Student: How does an antibody grip a mostly helical surface where charged side chains lie among aromatic and aliphatic ones?

Tutor: It has to cover the nonpolar patches while leaving each charge a partner or access to water. That is the problem posed by this target, a bacterial phage integrase N-terminal SAM-like domain-containing protein. Every structure we discuss is a computed prediction, and every outcome is calculated from its interface rather than measured.

Student: The target sequence is: MTSLRQQMTDEMQLRGLASRTQQSYLNAVRQLAEYYHKPPDQISEEELRAYFLHLMKEKQLSPSSCRVAHYAIRFLYVHTLGQRWPDGLVVRPQMSIYTL

The starting antibody Fv is: VH: QVQLVQSGAEVKKPGSSVKVSCKASGYTFTSYPMHWVRQAPGQGLEWMGVIFIAVGTRDYNQRFKGRVTITADESTSTAYMELSSLRSEDTAVYYCARSEPYDPGLDYWGQGTLVTVSS VL: DIVMTQTPLSLSVTPGQPASISCRSSRSDDYFYDENSLHWYLQKPGQSPQLLIYKVSNRFIGVPDRFSGSGSGTDFTLKISRVEAEDVGVYYCSQRFDGLITFGQGTKLEIK

The two are predicted to dock like this:
Amino acid sequence: MTSLRQQMTDEMQLRGLASRTQQSYLNAVRQLAEYYHKPPDQISEEELRAYFLHLMKEKQLSPSSCRVAHYAIRFLYVHTLGQRWPDGLVVRPQMSIYTL
Amino acid sequence: QVQLVQSGAEVKKPGSSVKVSCKASGYTFTSYPMHWVRQAPGQGLEWMGVIFIAVGTRDYNQRFKGRVTITADESTSTAYMELSSLRSEDTAVYYCARSEPYDPGLDYWGQGTLVTVSS
Amino acid sequence: DIVMTQTPLSLSVTPGQPASISCRSSRSDDYFYDENSLHWYLQKPGQSPQLLIYKVSNRFIGVPDRFSGSGSGTDFTLKISRVEAEDVGVYYCSQRFDGLITFGQGTKLEIK
């Protein structure tokens, strides 16, 4: 059985993501999994929303770091697991525009 | 210094509920998930669940499915565990214990609360 | 589901002698997180459990250096280089999988 980490890595390589981006994405998903101590594919929409709030309010990550975490986790769910991104889980797309 | 102080011992009848409190001091209450662990007389430790207080998410041991509710009150720095539909096998010492969010372990524990369920 | 098996379940040691406690996990799956969630606790008679070792080998603050942890995969060991009277109690390992914490059944350490 191919691990979820390896499946995500294969998808990133197939899409030609840069090596540094691949490392950043894998690290972001690993931190999500460590936060709940669950495989990422067992983490609920409510738990994902809570995790992004944790990153912003408790860890106080920069807007760019929150953007990386958002895209990494979205890549896992949409491109690796083939799931739809939850409509109610919005990590402010316009916020990244303001931080540039 | 970190302290977790729990409510006193309780005696309950089968079919009732119990709510145990755990008051935290000496640290930022919302920054550390709070866990509940029980120990039946002469037995080992059994994890019941956790609350991630700042964001309000909870995770429960499925062995207690539907009977355990873990809550927290930020204004009083107090966590609660409520166990419903009590049975005699729920007689145990109930502990609260905290962890860091990324889980270096249950680093500080309350003193324990004896709950006795008898007819 | 996850089982943490401790051996021995009971240990009687002459003061000053070494002791070793084994913990084996029934599962080693890793979906992105490290199996470094292995922790050791001591529950002294009449007391709450206390954290001794976290993440396999790290001593918690105030824990004497005669306690050490090691291991990887599914096999982990707690060692006490020279047992002292205050080391009496029940030792538990724990690991976290699928959002759950699972404890070993405990190892009672006594002085001969």
């Amino acid at each position: 059985m191919t691990s979820l980490r390896q499946q995500m890595t294969d998808e990133m390589q197939l899409r030609g993501l840069a090596s540094r981006t691949q490392q950043s994405y894998l690290n972001a998903v690993r931190q999500l999994a460590e936060y709940y101590h669950k495989p990422p594919d067992q983490i609920s929409e409510e738990e994902l929303r809570a995790y992004f709030l944790h990153l912003m309010k408790e860890k106080q990550l920069s807007p760019s770091s929150c953007r990386v975490a958002h895209y990494a986790i979205r890549f896992l769910y949409v491109h690796t697991l083939g799931q739809r991104w939850p409509d109610g889980l919005v990590v402010r797309p316009q916020m990244s525009i303001y931080t540039l | 210094q970190v302290q977790l102080v729990q409510s006193g011992a309780e005696v309950k009848k089968p079919g009732s509920s119990v709510k145990v409190s755990c008051k935290a001091s000496g640290y930022t209450f919302t920054s550390y998930p709070m866990h509940w662990v029980r120990q039946a007389p002469g037995q080992g430790l059994e994890w019941m669940g956790v609350i991630f207080i700042a964001v309000g998410t909870r995770d429960y041991n499925q062995r207690f499915k539907g009977r355990v509710t873990i809550t927290a009150d930020e204004s009083t720095s107090t966590a609660y565990m409520e166990l419903s539909s009590l049975r005699s096998e729920d007689t145990a010492v109930y502990y609260c214990a905290r962890s860091e969010p990324y889980d270096p372990g249950l680093d500080y524990w309350g003193q324990g609360t004896l709950v006795t369920v008898s007819s | 589901d996850i089982v943490m098996t401790q051996t021995p379940l009971s240990l009687s040691v002459t003061p000053g002698q070494p002791a070793s406690i084994s913990c084996r996990s029934s599962r080693s799956d890793d979906y992105f997180y490290d199996e470094n969630s292995l922790h050791w606790y001591l529950q002294k008679p009449g007391q709450s459990p206390q954290l001794l070792i976290y993440k396999v080998s790290n001593r918690f603050i105030g824990v004497p250096d005669r306690f050490s942890g090691s291991g990887s995969g599914t096999d982990f060991t707690l060692k006490i280089s020279r047992v002292e009277a205050e080391d009496v109690g029940v030792y538990y390992c724990s690991q976290r999988f699928d959002g759950l914490i699972t404890f070993g059944q405990g190892t009672k350490l006594e002085i001969k």

Numbering runs sequentially along each chain. Antibody residues are marked heavy or light, and all others are the target's. Each mutant is made from the template, the best design so far. What happens with light F32E, Y33L and D98E?

Tutor: Predicted affinity falls sharply. In the template, light F32 nestles among L4, M8, L26, V29 and P40, light Y33 lies against the stretch from A33 to P39, and light D98 only grazes the target. The mutant has no reliable pose. Putting a charge in that nonpolar patch is a plausible cause, but the edits cannot be separated.

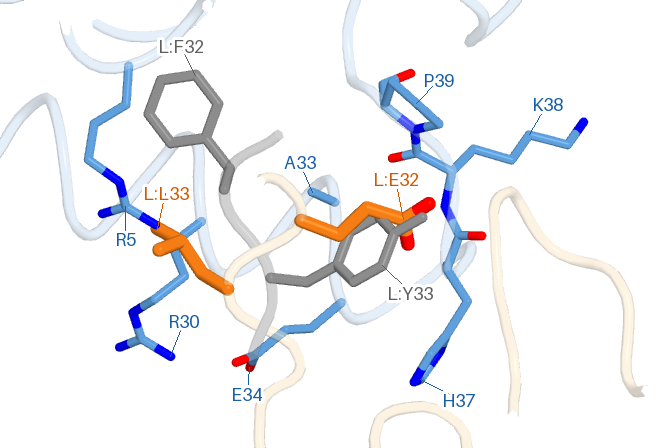
Light F32E and Y33L are overlaid near R5, A33 and P39, with old side chains gray, new ones orange and target residues blue. In every panel, a dashed line is a polar contact in that particular model; the text goes by what most predictions agree on, which may be fewer bonds.

Student: What about heavy A54W with light F32Y and R96I?

Tutor: They are predicted to be very damaging. Heavy A54 ordinarily touches E58, light F32 fills the nonpolar patch, and light R96 rests on H37. Added bulk or a buried hydroxyl could interfere, though the modelled complex is too uncertain to say.

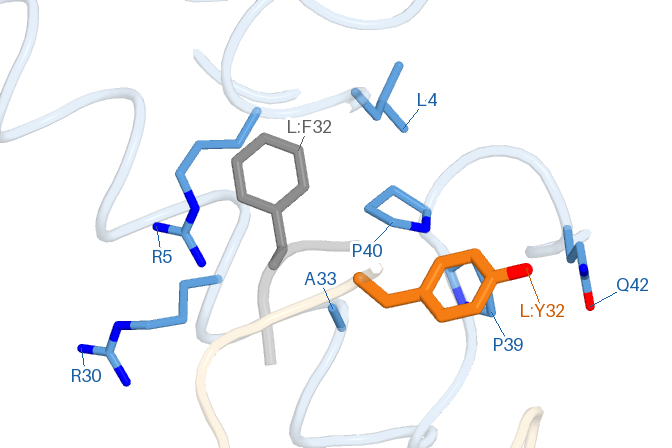
Light F32Y is overlaid on the template's pose near L4, R5, R30 and P40.

Student: And heavy S31Y with light R96Y?

Tutor: This pair comes out far behind in the prediction. Heavy S31 only brushes E58, while light R96 lies against H37. Either site might lack room for a tyrosine ring, but there is no dependable pose to check.

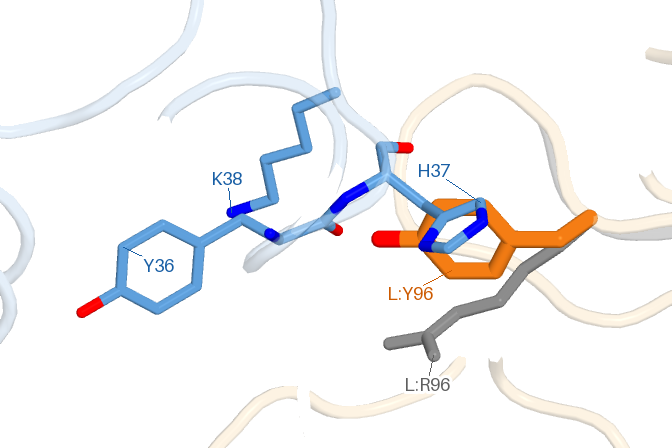
Light R96Y is overlaid beside Y36, H37 and K38.

Student: How do heavy T57S and D103Q fare with light R96L?

Tutor: Predicted affinity rises, and this mutant becomes the template. Heavy T57 hardly reaches the target, whereas serine sits against E47 and hydrogen-bonds to it, a hydroxyl being a good donor for a carboxylate. Heavy Q103 gives up the aspartate's hydrogen bond to H37, and light L96 keeps the contact with H37 without arginine's charge. Elsewhere, heavy P33 and F52 also meet H37, and heavy S31 bonds to E58, although heavy F52 leaves Y35. The credit belongs to the three edits together.

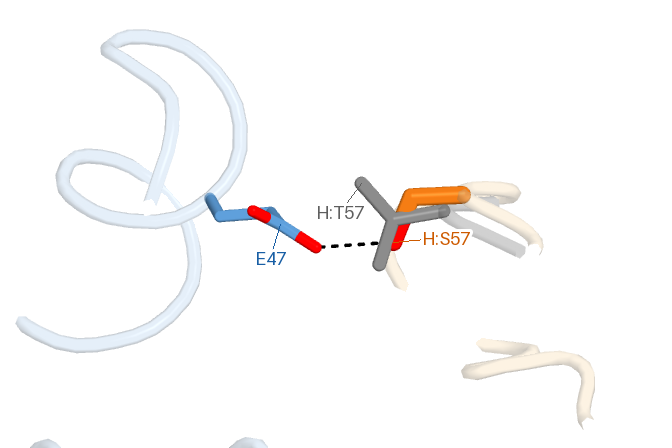
Heavy T57S is shown with E47, the old binder overlaid on the new pose.

Student: What does heavy Y102T do?

Tutor: It is predicted to be strongly deleterious. This CDR-H3 tyrosine lies among Q31, Y35, Y51, H54 and K59, and hydrogen-bonds to H54. With threonine, no convincing complex emerges. Presumably the short side chain cannot span that partly aromatic surface.

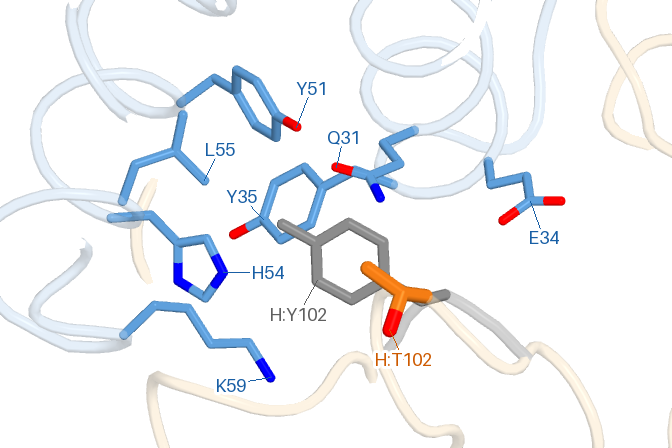
Heavy Y102T is shown among Y35, Y51, H54 and K59.

Student: And light G99D?

Tutor: Predicted affinity falls a long way. Light G99, in CDR-L3, skims the target loop at H37, K38 and P39. Aspartate might seem a partner for K38, yet the mutant cannot be placed reliably. The position may need glycine's small size or backbone freedom.

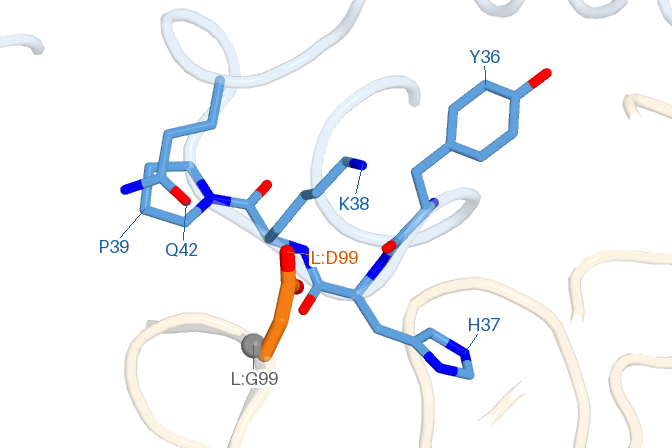
Light G99D is overlaid near H37, K38, P39 and Q42.

Student: What comes of heavy S57R?

Tutor: It comes out behind in the prediction. Arginine replaces serine's hydrogen bond to E47 with a salt bridge and bonds to the backbone of Y36. However, it also brings positive charge close to K38, and heavy V55 loses touch with E46 and A50. Repulsion and disturbed packing may outweigh the new bonds.

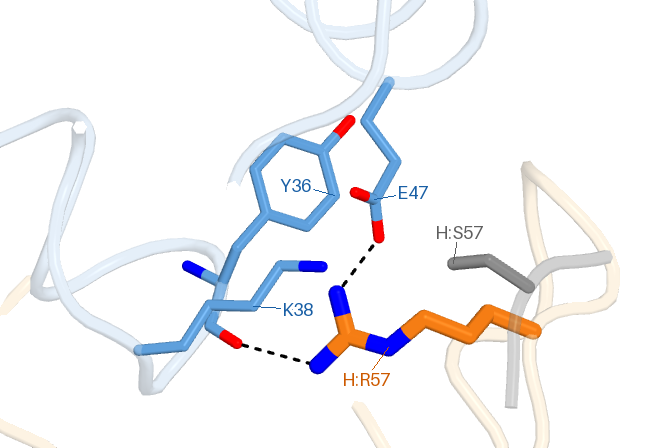
Heavy S57R is shown with Y36, K38 and E47.

Student: How about heavy S31N with light Y33F?

Tutor: The combination is predicted to be damaging. Heavy N31 loses serine's hydrogen bond to E58. Light Y33 touches A33 and H37 and bonds to the backbone of K38, but phenylalanine moves into the nonpolar patch, while light F32 shifts away from L4, R5 and M8. The tyrosine hydroxyl may keep these neighboring rings in their places, though the heavy edit could also contribute.

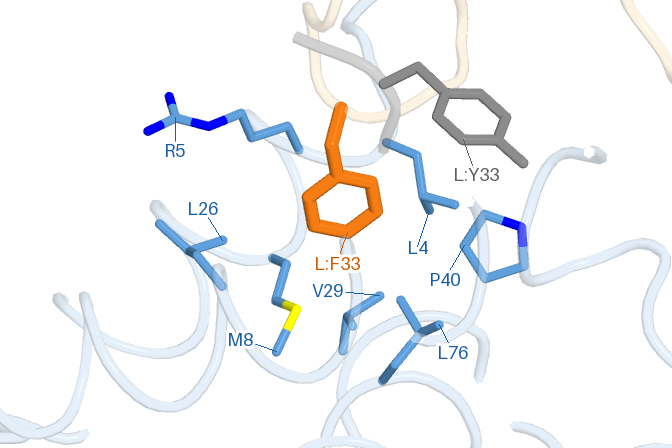
Light Y33F is shown near L4, M8, L26 and V29, the old binder overlaid on the new pose.

Student: What is the outcome for heavy S57Y?

Tutor: Predicted affinity falls steeply. Tyrosine still hydrogen-bonds to E47 and adds contact with Y36, but heavy P33 and F52 leave H37, and heavy S31 loses its bond to E58. The ring seems to shift the heavy chain. Other contacts form in exchange, so the size of the loss is not fully explained.

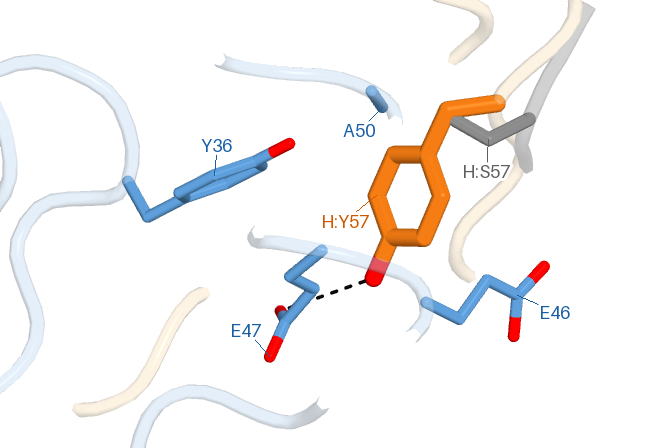
Heavy S57Y is shown near Y36, E46, E47 and A50, the old binder overlaid on the new pose.

Student: Suppose heavy V55T and Y102W come with light Y31F?

Tutor: That mutant comes out far behind in the prediction. In the template, heavy V55 rests on E46, E47 and A50, heavy Y102 bonds to H54, and light Y31 touches L4 and P39. Tryptophan is aromatic but has a different shape and no hydroxyl. With three edits and no trustworthy pose, it is only one suspect.

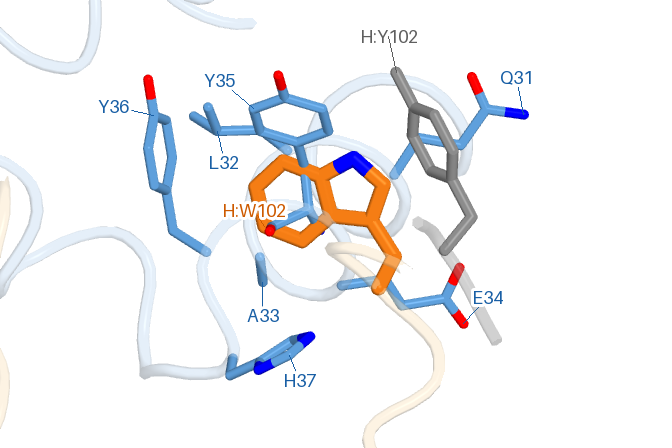
Heavy Y102W is overlaid near Q31, E34, Y35 and H37.

Student: And heavy S57H?

Tutor: It is predicted to be deleterious. Histidine keeps the hydrogen bond to E47 and adds one to K38, but heavy V55 loses E46 and E47, and heavy P33 loses H37. Arginine, tyrosine and histidine all engage E47 and all trail serine, which suggests that a small side chain lets its neighbors sit better.

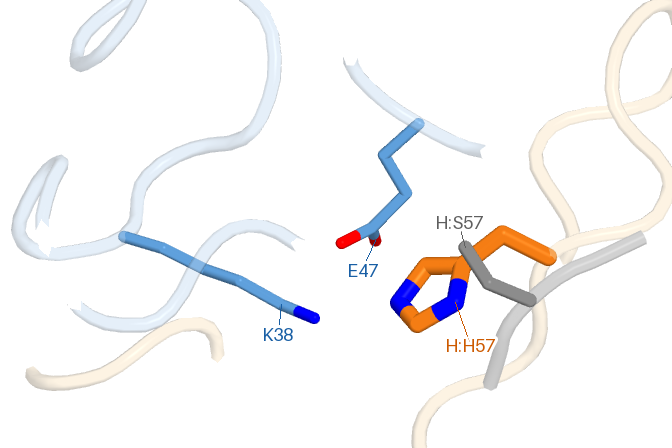
Heavy S57H is shown with K38 and E47.

Student: What follows from light S37N and D98G?

Tutor: They are predicted to be beneficial, and both enter the template. Light 37 has no lasting target contact as either residue, and light 98 only grazes P39 and Q42 before and after. A backbone hydrogen bond appears between heavy E100 and H37. The edited residues' contacts do not explain the gain, which may come indirectly through loop shape.

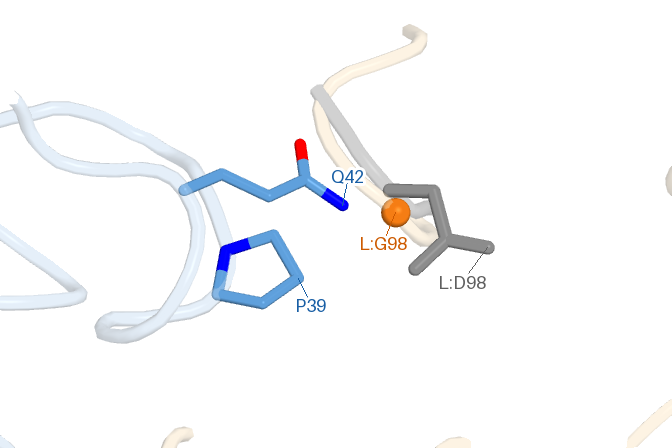
Light D98G is shown near P39 and Q42.

Student: What about heavy P33E and F52W with light G99N?

Tutor: These are predicted to be severely damaging. Heavy P33 touches H37, heavy F52 lies on Y36 and H37, and light G99 skirts the same loop. All three replacements are larger, so crowding around H37 is a reasonable guess, but the mutant's placement is unresolved.

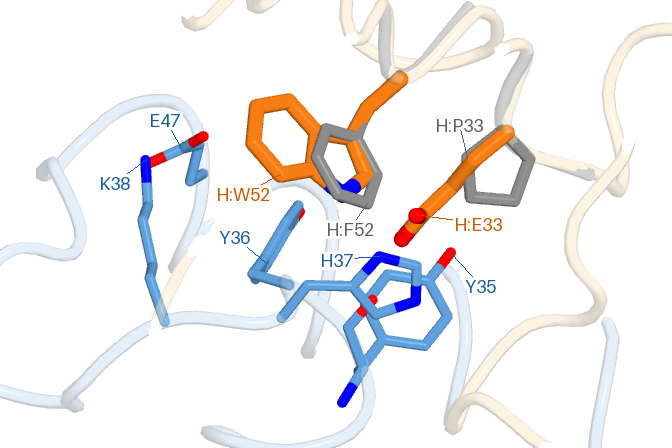
Heavy F52W and P33E are overlaid near Y35, Y36, H37 and K38.

Student: How does heavy P104S fare?

Tutor: It comes out ahead in the prediction and joins the template. Serine keeps proline's contact with H37. Heavy S99 gains a hydrogen bond to that histidine, while heavy P33 loses contact with it and heavy P101 loses a backbone bond to it. Removing proline's constraint may let CDR-H3 settle more comfortably around H37.

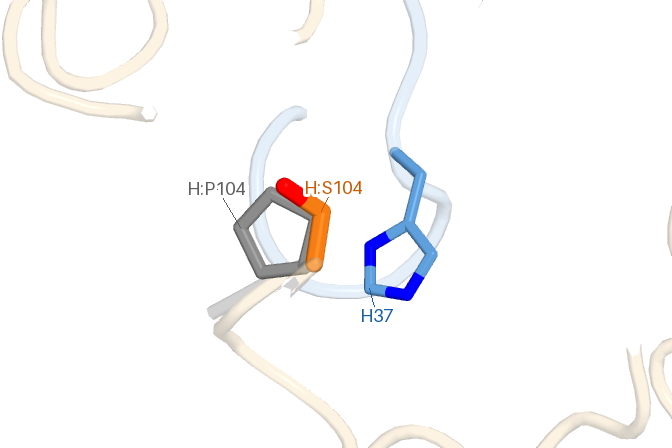
Heavy P104S is shown beside H37.

Student: And heavy Y102A?

Tutor: Predicted affinity falls drastically. Alanine has neither the ring that meets Y35, Y51 and H54 nor a hydroxyl for hydrogen bonding, and no credible pose results. Together with the threonine mutant, this suggests that heavy Y102 is an anchor.

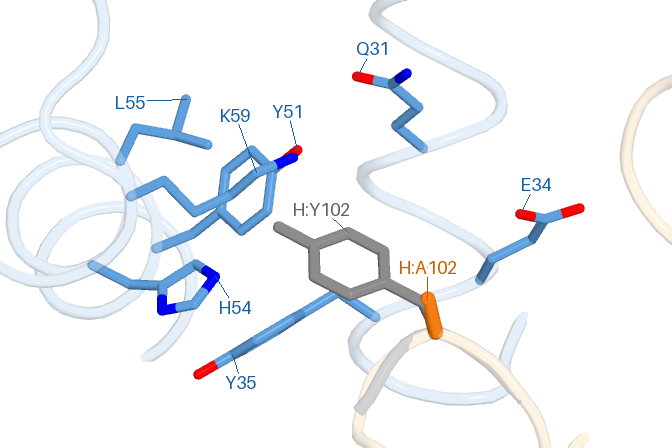
Heavy Y102A is shown among Y35, Y51, H54 and K59.

Student: Which design is best overall?

Tutor: The one carrying heavy T57S, D103Q and P104S with light S37N, R96L and D98G. It comes out far ahead of the start in the prediction, with a confidently modelled interface.

Its sequence is: VH: QVQLVQSGAEVKKPGSSVKVSCKASGYTFTSYPMHWVRQAPGQGLEWMGVIFIAVGSRDYNQRFKGRVTITADESTSTAYMELSSLRSEDTAVYYCARSEPYQSGLDYWGQGTLVTVSS VL: DIVMTQTPLSLSVTPGQPASISCRSSRSDDYFYDENNLHWYLQKPGQSPQLLIYKVSNRFIGVPDRFSGSGSGTDFTLKISRVEAEDVGVYYCSQLFGGLITFGQGTKLEIK

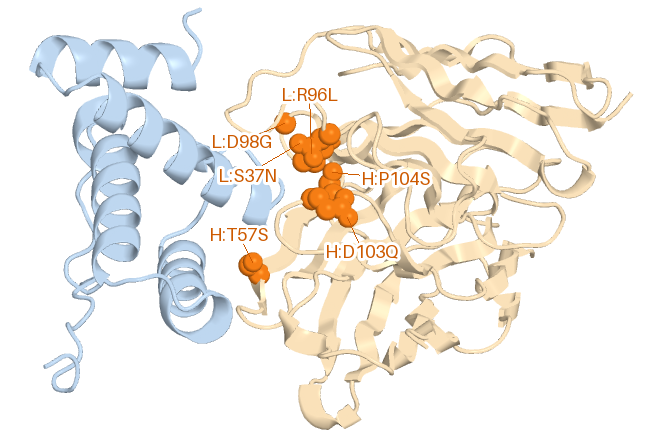
The final complex is shown with the target pale blue, the binder pale orange and side chains that differ from the start as orange spheres.

Student: So what does this target want from a binder?

Tutor: The predictions favor aromatic side chains on two patches: tyrosine at heavy 102 against Y35, Y51 and H54, and phenylalanine at light 32 against L4, M8, L26 and V29, with light Y33 alongside. The case for heavy Y102 is firmer, because single edits isolate it.

Between those patches, they favor a close fit around H37, supplied by heavy F52, S99, Q103 and S104 and light L96, with glycine retained at light 99. Heavy 57 does best as a small hydrogen-bond donor to E47. The final model also pairs charges, heavy D59 with K38, light D30 with R5 and light K55 with E34, though no edit tests these.

The predictions disfavor shrinking heavy Y102, putting bulky residues at heavy 57 or placing aspartate at light 99. Less certainly, they disfavor polar replacements for light F32 and crowding around H37. An extra hydrogen bond or salt bridge is not expected to help if it costs the surrounding fit.